Interviewer: Our starting design is a 73-residue minibinder against a peptidyl-prolyl cis-trans isomerase from Phycisphaerae.

The target sequence is: MVTKVEPLKYLVMTTSKGPMTMAFYYDMAPNTVHNFVTLAAEGYYNGLNFHRIVPGFVIQGGDPRGDGTGGPGYQIDAEFNERRHDAGVLSMARSQDPDSAGSQFFVCLDYQQTRALDRKYTAFGKVVAGMDAVKAIAAVARNQENDRPTENQLIEKVEVKNVTATDNPYVGLQKELAVK

The starting binder is: SFEKIIELFSKFRESYKKSKKNNTEEIEKEREKLYKELQEAIKNIDVKKLSVMEQKQLRVIKKLTKDIVEDLQ

Co-folded model of the target and the binder:
């Protein structure tokens, strides 16, 4: 476990369907968040895609191969926690080995369908603005044999941003978590 | 080669994880040896021959290595 405290960051991921803003569960999945933000900051996700669309369940992306088999050349340990896989939650894709996540992630669409993932996948953050872009990606036509969208759903750019007094998506996230 | 960098980083990272659970002088020596080998492999690689994705991966590896070293200080 990394013990060094890092400044809070958030991301704006601009997709072919528009931007989404991501805030992270630093307290619940610190190493997973560190990995994701580091990949984003180095431009790793720029030009990748959402290669797997399962309507009503998830949109999945972040694979440099674009077919579900790729990653960054290393793996990170699971950080299973008590955050629910609610709609908008970010979580890490993995193989049957819990400690096999790398760069692939998914955005949950509907808790009725994603609740089975709780405590079995690492929930590490949430889309706090731009769910309309997420829903637009989820609604595209897809090849039902492999869940691949028929038109490429690009991650055009990811910007890492520092929290400021006037620009703090964690205020909204804290309010959402307090309501449940 | 880039594959060697991946291998060394993976071993370095594994050694770091071991030290977080139960650090010993043997683990520290292994990690320091792997760090030196990793830095030499990075120094010797011809970045221009790497694909765009490999260049991004290399930058990530450099950053994560730095973060590990800083955490250990």
């Amino acid at each position: 476990m990394v013990t060094k405290v890092e400044p809070l960051k958030y991301l704006v991921m601009t997709t072919s369907k528009g931007p989404m803003t991501m805030a992270f569960y630093y307290d619940m999945a610190p190493n997973t968040v560190h990995n994701f933000v580091t990949l984003a900051a180095e431009g790793y996700y720029n030009g990748l895609n959402f290669h797997r669309i399962v309507p009503g369940f998830v949109i999945q992306g972040g694979d440099p191969r674009g077919d579900g088999t790729g990653g960054p050349g290393y793996q990170i340990d699971a950080e299973f926690n008590e955050r629910r896989h609610d709609a908008g939650v970010l979580s890490m894709a993995r193989s049957q080995d819990p400690d096999s996540a790398g760069s692939q992630f998914f955005v949950c669409l509907d808790y009725q369908q994603t609740r089975a993932l709780d405590r079995k996948y690492t929930a590490f953050g949430k889309v706090v603005a731009g769910m309309d872009a997420v829903k637009a990606i989820a609604a595209v036509a897809r090849n039902q044999e492999n869940d691949r969208p028929t038109e490429n759903q690009l991650i055009e750019k990811v910007e890492v941003k520092n929290v400021t007094a006037t620009d703090n998506p964690y205020v909204g996230l804290q309010k959402e978590l307090a309501v449940k | 080669s880039f594959e060697k960098i991946i291998e060394l980083f993976s071993k370095f990272r594994e050694s770091y994880k071991k030290s977080k659970k139960n650090n010993t002088e043997e683990i520290e020596k292994e990690r320091e040896k792997l760090y030196k080998e990793l830095q030499e492999a990075i120094k010797n690689i011809d970045v221009k021959k790497l694909s765009v994705m490999e260049q991004k991966q290399l930058r990530v590896i450099k950053k994560l290595t730095k973060d590990i070293v800083e955490d250990l200080q």

How does it sit?

Designer: It presents its first and third helices. Helix 1 lies along the target's loop from G73 to D77. Helix 3 crosses the target's helical residues H34, T38, L39 and E42 and reaches loop residues G43, Y44, N46, P64 and P72. Every structure and binding verdict here is computed, not measured.

Interviewer: The first trial changes the binder by F9V, M53I and K56Y. F9 rests against the target's Y74, M53 against Y44 and P64, and K56 hydrogen-bonds to the backbone of G43 and N46. Does predicted binding drop from our baseline, the starting design?

Designer: Yes, steeply. The model cannot place this binder reliably, so the cause could lie with any of these changes.

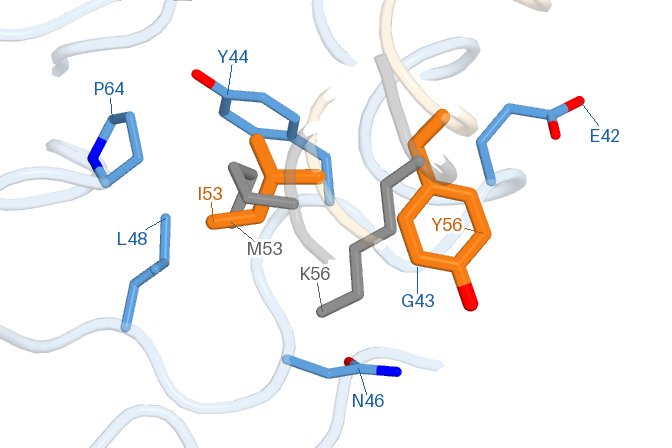
K56Y and M53I near the target's G43, Y44, N46 and P64, with old side chains gray, new ones orange and target residues blue. Dashes in these pictures mark polar contacts in a single prediction; the text counts only contacts that most of the models share.

Interviewer: Next come K20Y and M53R. K20 has no regular partner, while M53 touches the target's Y44 and P64. Is this variant predicted to be weaker or stronger?

Designer: Much weaker, it appears. Y20 grazes the target's M1, and R53 trades Y44 for L48 while keeping P64. A charged side chain may suit that largely nonpolar patch poorly.

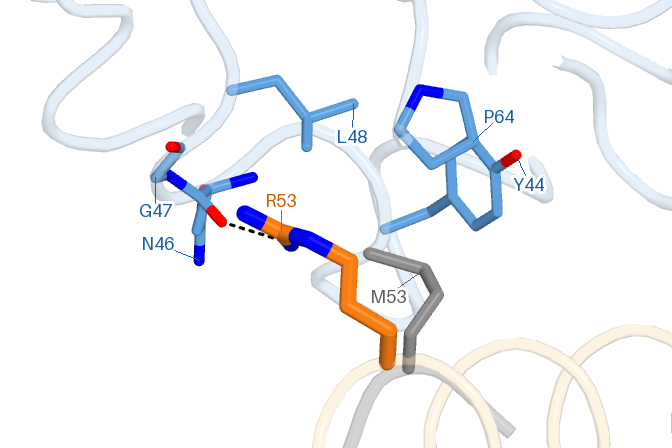
M53R beside the target's Y44, L48 and P64.

Interviewer: Take K56M with D71S. K56 bonds to the target's backbone at G43 and N46, and D71 makes no lasting contact. I need at least the baseline's predicted binding. Does this clear the bar?

Designer: No, it falls far short, with no dependable binding arrangement. Methionine cannot donate lysine's hydrogen bonds, which is a plausible cause.

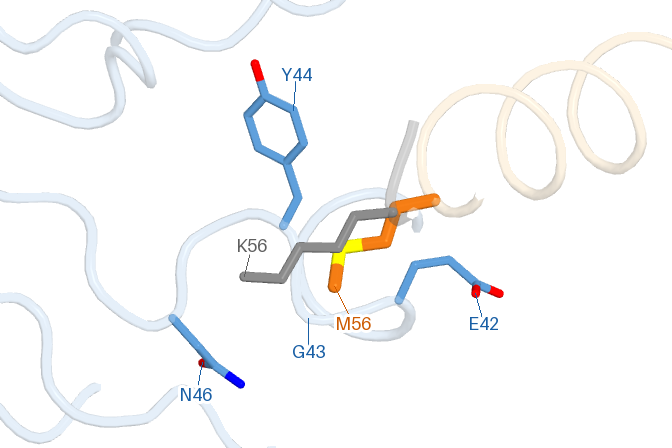
K56M near the target's G43 and N46.

Interviewer: Now R59K and D67L. R59 forms a salt bridge with the target's E42 and bonds to its backbone, while D67 hydrogen-bonds to H34. My colleague expects poorer binding. Do the predictions agree?

Designer: Yes, far poorer, and the binder's placement is uncertain. Lysine keeps the charge but lacks arginine's broad bonding group, and leucine has no polar tip. Either could matter.

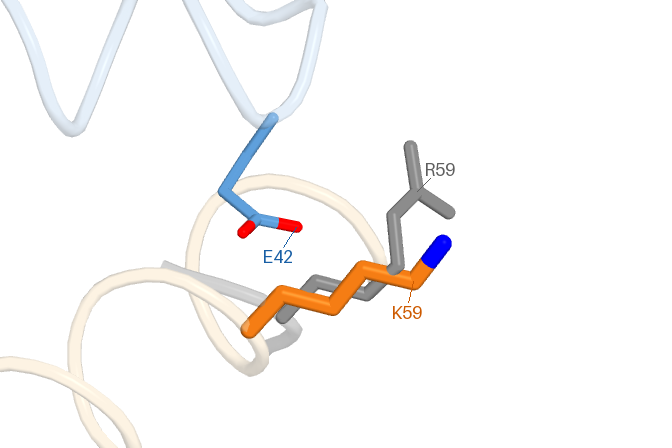
R59K beside the target's E42.

Interviewer: Judge K56T, Q57W and D71I. K56 holds the target's G43 and N46, Q57 touches Y44 and bonds to the P72 backbone, and D71 is unengaged. Does modelled binding drop?

Designer: Yes, sharply, again without a trustworthy complex. Threonine may be too short to reach the backbone, or tryptophan too bulky for its place.

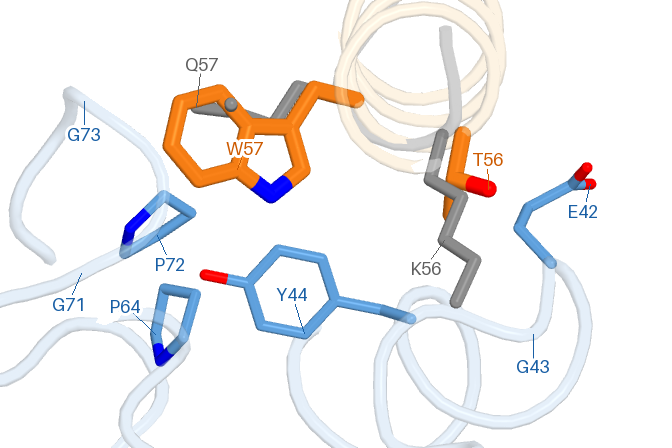
K56T and Q57W near the target's G43, Y44 and P72.

Interviewer: What about I6V and K17I? I6 sits against the target's G73, and K17 forms a salt bridge with D77. Is the predicted binding weaker or stronger?

Designer: Far weaker. V6 still meets G73, but I17 only brushes D77. Losing the charge pair seems the likelier explanation.

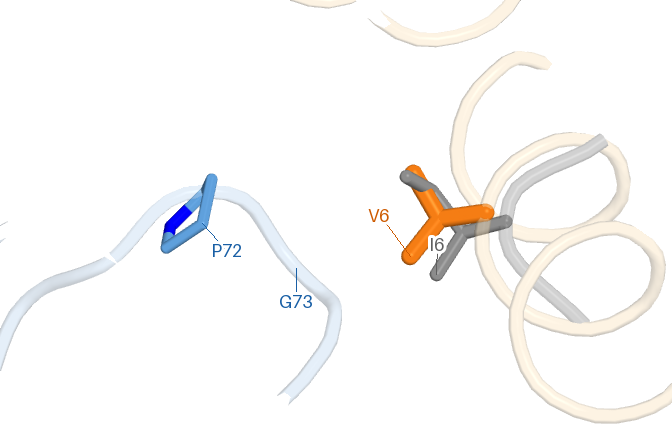
I6V beside the target's P72 and G73.

Interviewer: Then K56R and Q57L. K56 bonds to the target's G43 and N46, and Q57 engages Y44 and P72. Does the variant at least match the baseline in prediction?

Designer: Yes, and surpasses it, so both changes enter the baseline. R56 preserves the backbone bonds, and L57 lies against P72 without glutamine's hydrogen bond. Arginine may serve the backbone carbonyls better, or leucine may suit the proline ring. Binder M53 loses P64 and V60 loses Y74, so contacts alone don't explain the gain.

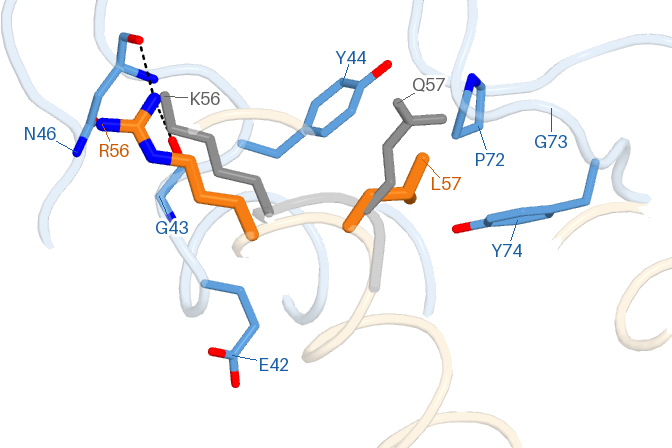
K56R and Q57L among the target's G43, Y44, N46 and P72.

Interviewer: The next trial has K20Q and K63E. K20 has no stable partner, and K63 leans on the target's T38. Is my colleague right to expect poorer binding?

Designer: Yes, it is predicted to be poorer. Q20 remains unengaged. E63 keeps T38 but brings a negative charge close to the target's E42, so repulsion probably contributes.

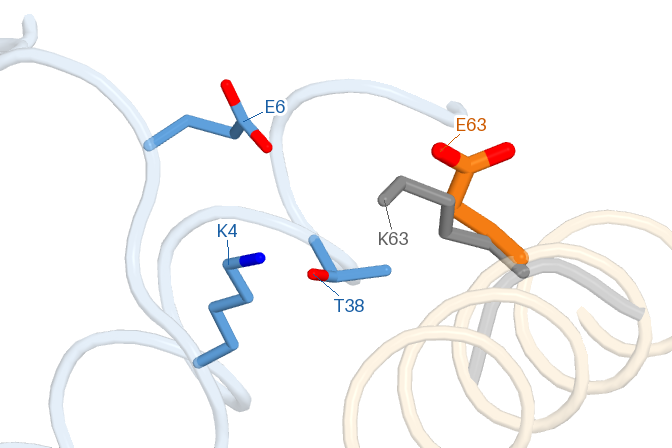
K63E near the target's K4, E6 and T38.

Interviewer: Consider K63L and L64M. Both original residues touch the target's T38, and L64 also meets Y74. Does computed binding drop?

Designer: Yes, heavily. L63 shifts to E42 and M64 retains only Y74. Binder Y16 gains the target's M1, but that apparently cannot offset leaving T38 uncovered.

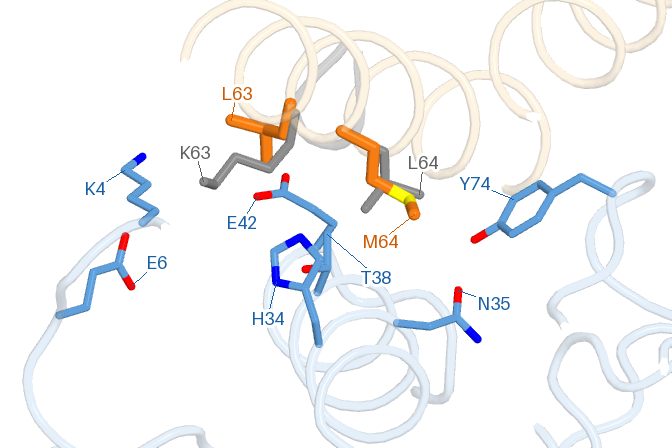
K63L and L64M around the target's T38, E42 and Y74.

Interviewer: Now F9L, R13Y and R56Q. F9 contacts the target's Y74, R13 touches I76 and bonds to the Q75 backbone, and R56 bonds to G43 and N46. Weaker or stronger in the model?

Designer: Considerably weaker. L9 keeps Y74, but Y13 bonds to the target's N31 instead, and Q56 merely skims its surroundings. Binder R59 loses its backbone bond, L64 swaps Y74 for H34, and E14 nears the like-charged D77. The whole binder seems to shift, which obscures the cause.

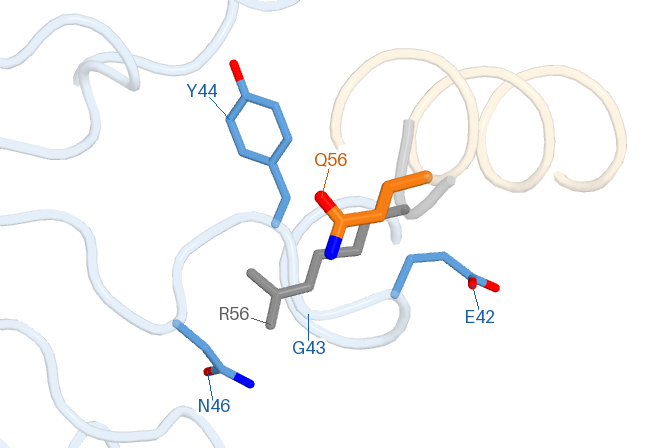
R56Q near the target's G43, Y44 and N46.

Interviewer: Next are I6V and M53H. I6 touches the target's G73, and M53 currently rests on Y44. Does this meet the baseline's predicted standard?

Designer: Yes, it exceeds it, and both changes carry forward. V6 keeps G73, while H53 contacts Y44 and recovers P64. A compact, flat ring may fit well between tyrosine and proline, though valine's share is unknown.

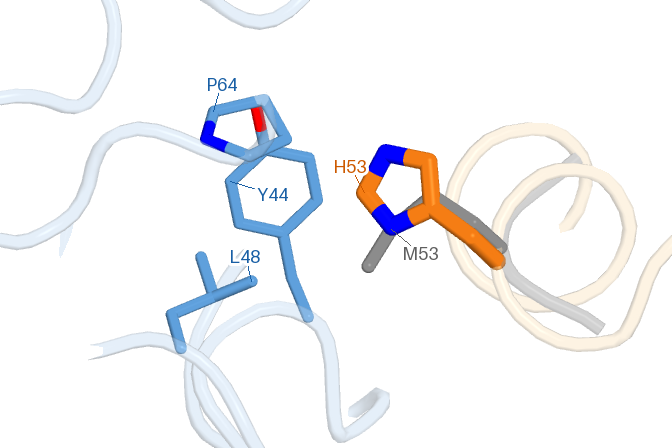
M53H beside the target's Y44 and P64.

Interviewer: Take K21R and V60I. K21 lightly touches the target's D77, and V60 nestles against L39 and E42. My colleague suspects poorer binding. What is predicted?

Designer: Your colleague's view holds, by a wide margin. R21 gains a salt bridge with D77 and I60 adds Y44, yet binder L57 loses Y44 and R59 loses its bond to the E42 backbone. Isoleucine's extra carbon may crowd its neighbours.

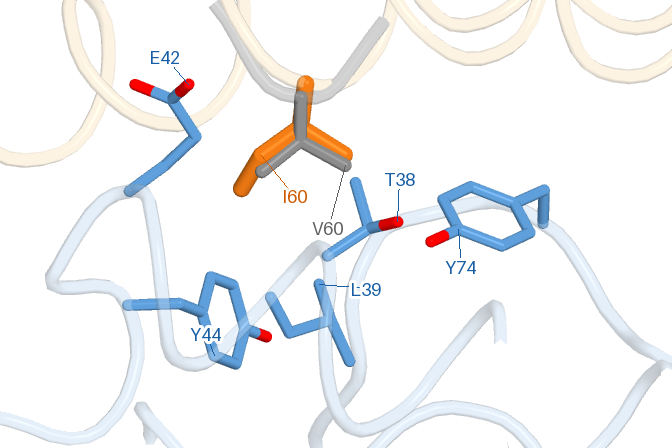
V60I among the target's L39, E42 and Y44.

Interviewer: Judge K17H and R56M. K17 pairs with the target's D77, while R56 bonds to G43 and N46 and touches Y44. Does predicted binding fall?

Designer: Yes, a long way. H17 moves to the target's N31, and M56 lies against E42 and Y44 without hydrogen bonds. Binder R59 also loses its backbone bond. Giving up polar anchors on both helices is the likely cost.

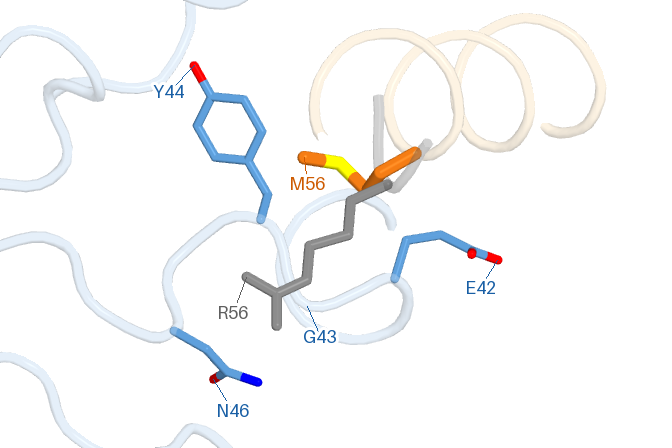
R56M near the target's E42, G43, Y44 and N46.

Interviewer: And R59L with D67N? R59 has its salt bridge and backbone bond to the target's E42, and D67 bonds to H34. Is this a weaker or stronger partner?

Designer: Weaker, the prediction says. N67 preserves the H34 bond, whereas L59 only presses against E42. That points toward the lost polar grip of arginine.

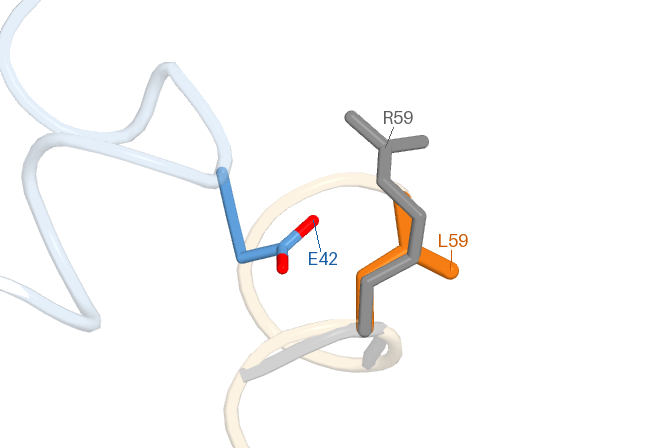
R59L beside the target's E42.

Interviewer: Now R13F, E37L and E70K. R13 bonds to the target's Q75 backbone and touches I76. E37, on helix 2, and E70 have no persistent contacts in this baseline. Does the variant reach the bar in the model?

Designer: Yes, and goes beyond it, becoming the baseline. F13 settles against Y74 and I76, L37 stays off the target, and K70 just grazes K4. Binder K17 takes over the Q75 bond, Y16 bonds to the M1 backbone, and K21 forms a salt bridge with D77. Nonpolar packing may seat helix 1 better, though no change is tested alone.

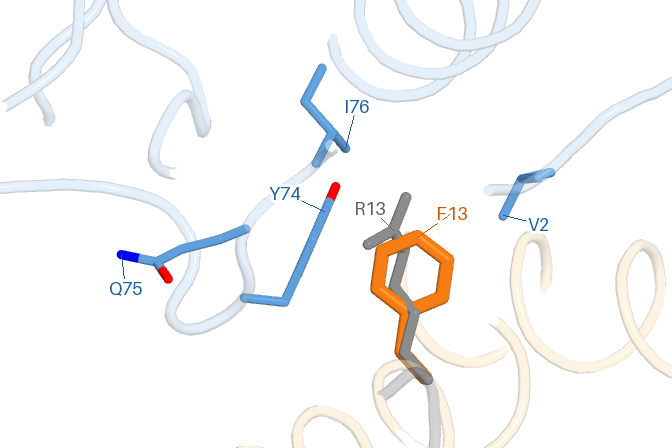
R13F near the target's Y74, Q75 and I76.

Interviewer: Consider R56W and D67A. R56 bonds to the target's G43 and N46, and D67 to H34. Is my colleague right that this should bind more poorly?

Designer: Yes, much more poorly by prediction. W56 spreads across E42, G43, Y44 and N46 without the hydrogen bonds, and A67 hardly reaches H34. Binder K63 gains a salt bridge with E42, while V60 loses Y74. Broader contact apparently cannot replace the specific bonds.

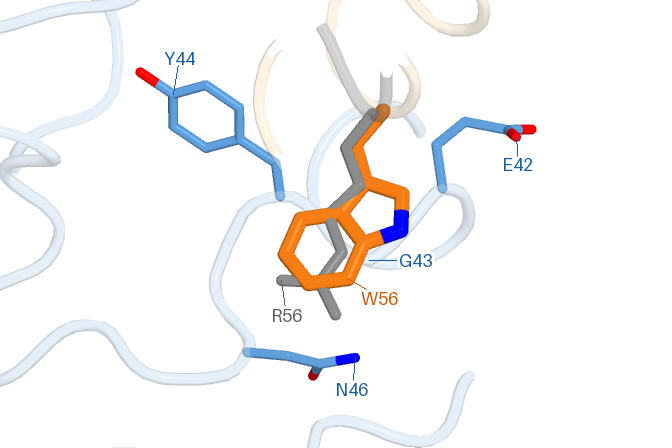
R56W among the target's E42, G43, Y44 and N46.

Interviewer: Which design comes out best overall?

Designer: The one carrying I6V, R13F, E37L, M53H, K56R, Q57L and E70K. Its predicted binding is far better than the start's, and its modelled interface is confident.

Its sequence is: SFEKIVELFSKFFESYKKSKKNNTEEIEKEREKLYKLLQEAIKNIDVKKLSVHEQRLLRVIKKLTKDIVKDLQ

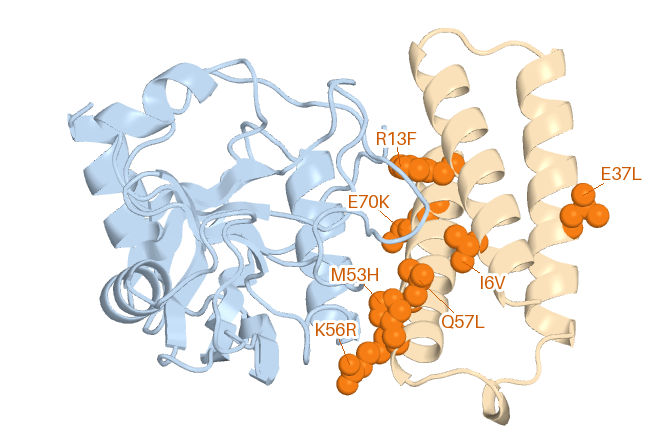
The final complex, with the target pale blue, the binder pale orange and side chains differing from the start as orange spheres.

Interviewer: What does this target want from a binder?

Designer: The predictions favor polar anchors around a closely fitted nonpolar centre, though every trial combines changes, so each preference is an inference. Binder position 56 wants a long, positive hydrogen-bond donor for the target's G43 and N46 backbone, with arginine in the best design. R59 grips the target's E42, K17 and K21 pair with D77, and a polar residue at 67 bonds to H34.

Between them, binder F9, F13, V60 and L64 surround the target's Y74. H53 and L57 cover Y44 and the neighbouring prolines, K63 and L64 cover T38, and V6 and Y16 meet G73 and M1 at the edges.

The predictions discourage uncharged replacements at binder positions 17, 56 and 59, and an acid at 63, near the target's E42. They also suggest caution with arginine at 53 and extra bulk at 60, since a new contact can come at the expense of established ones.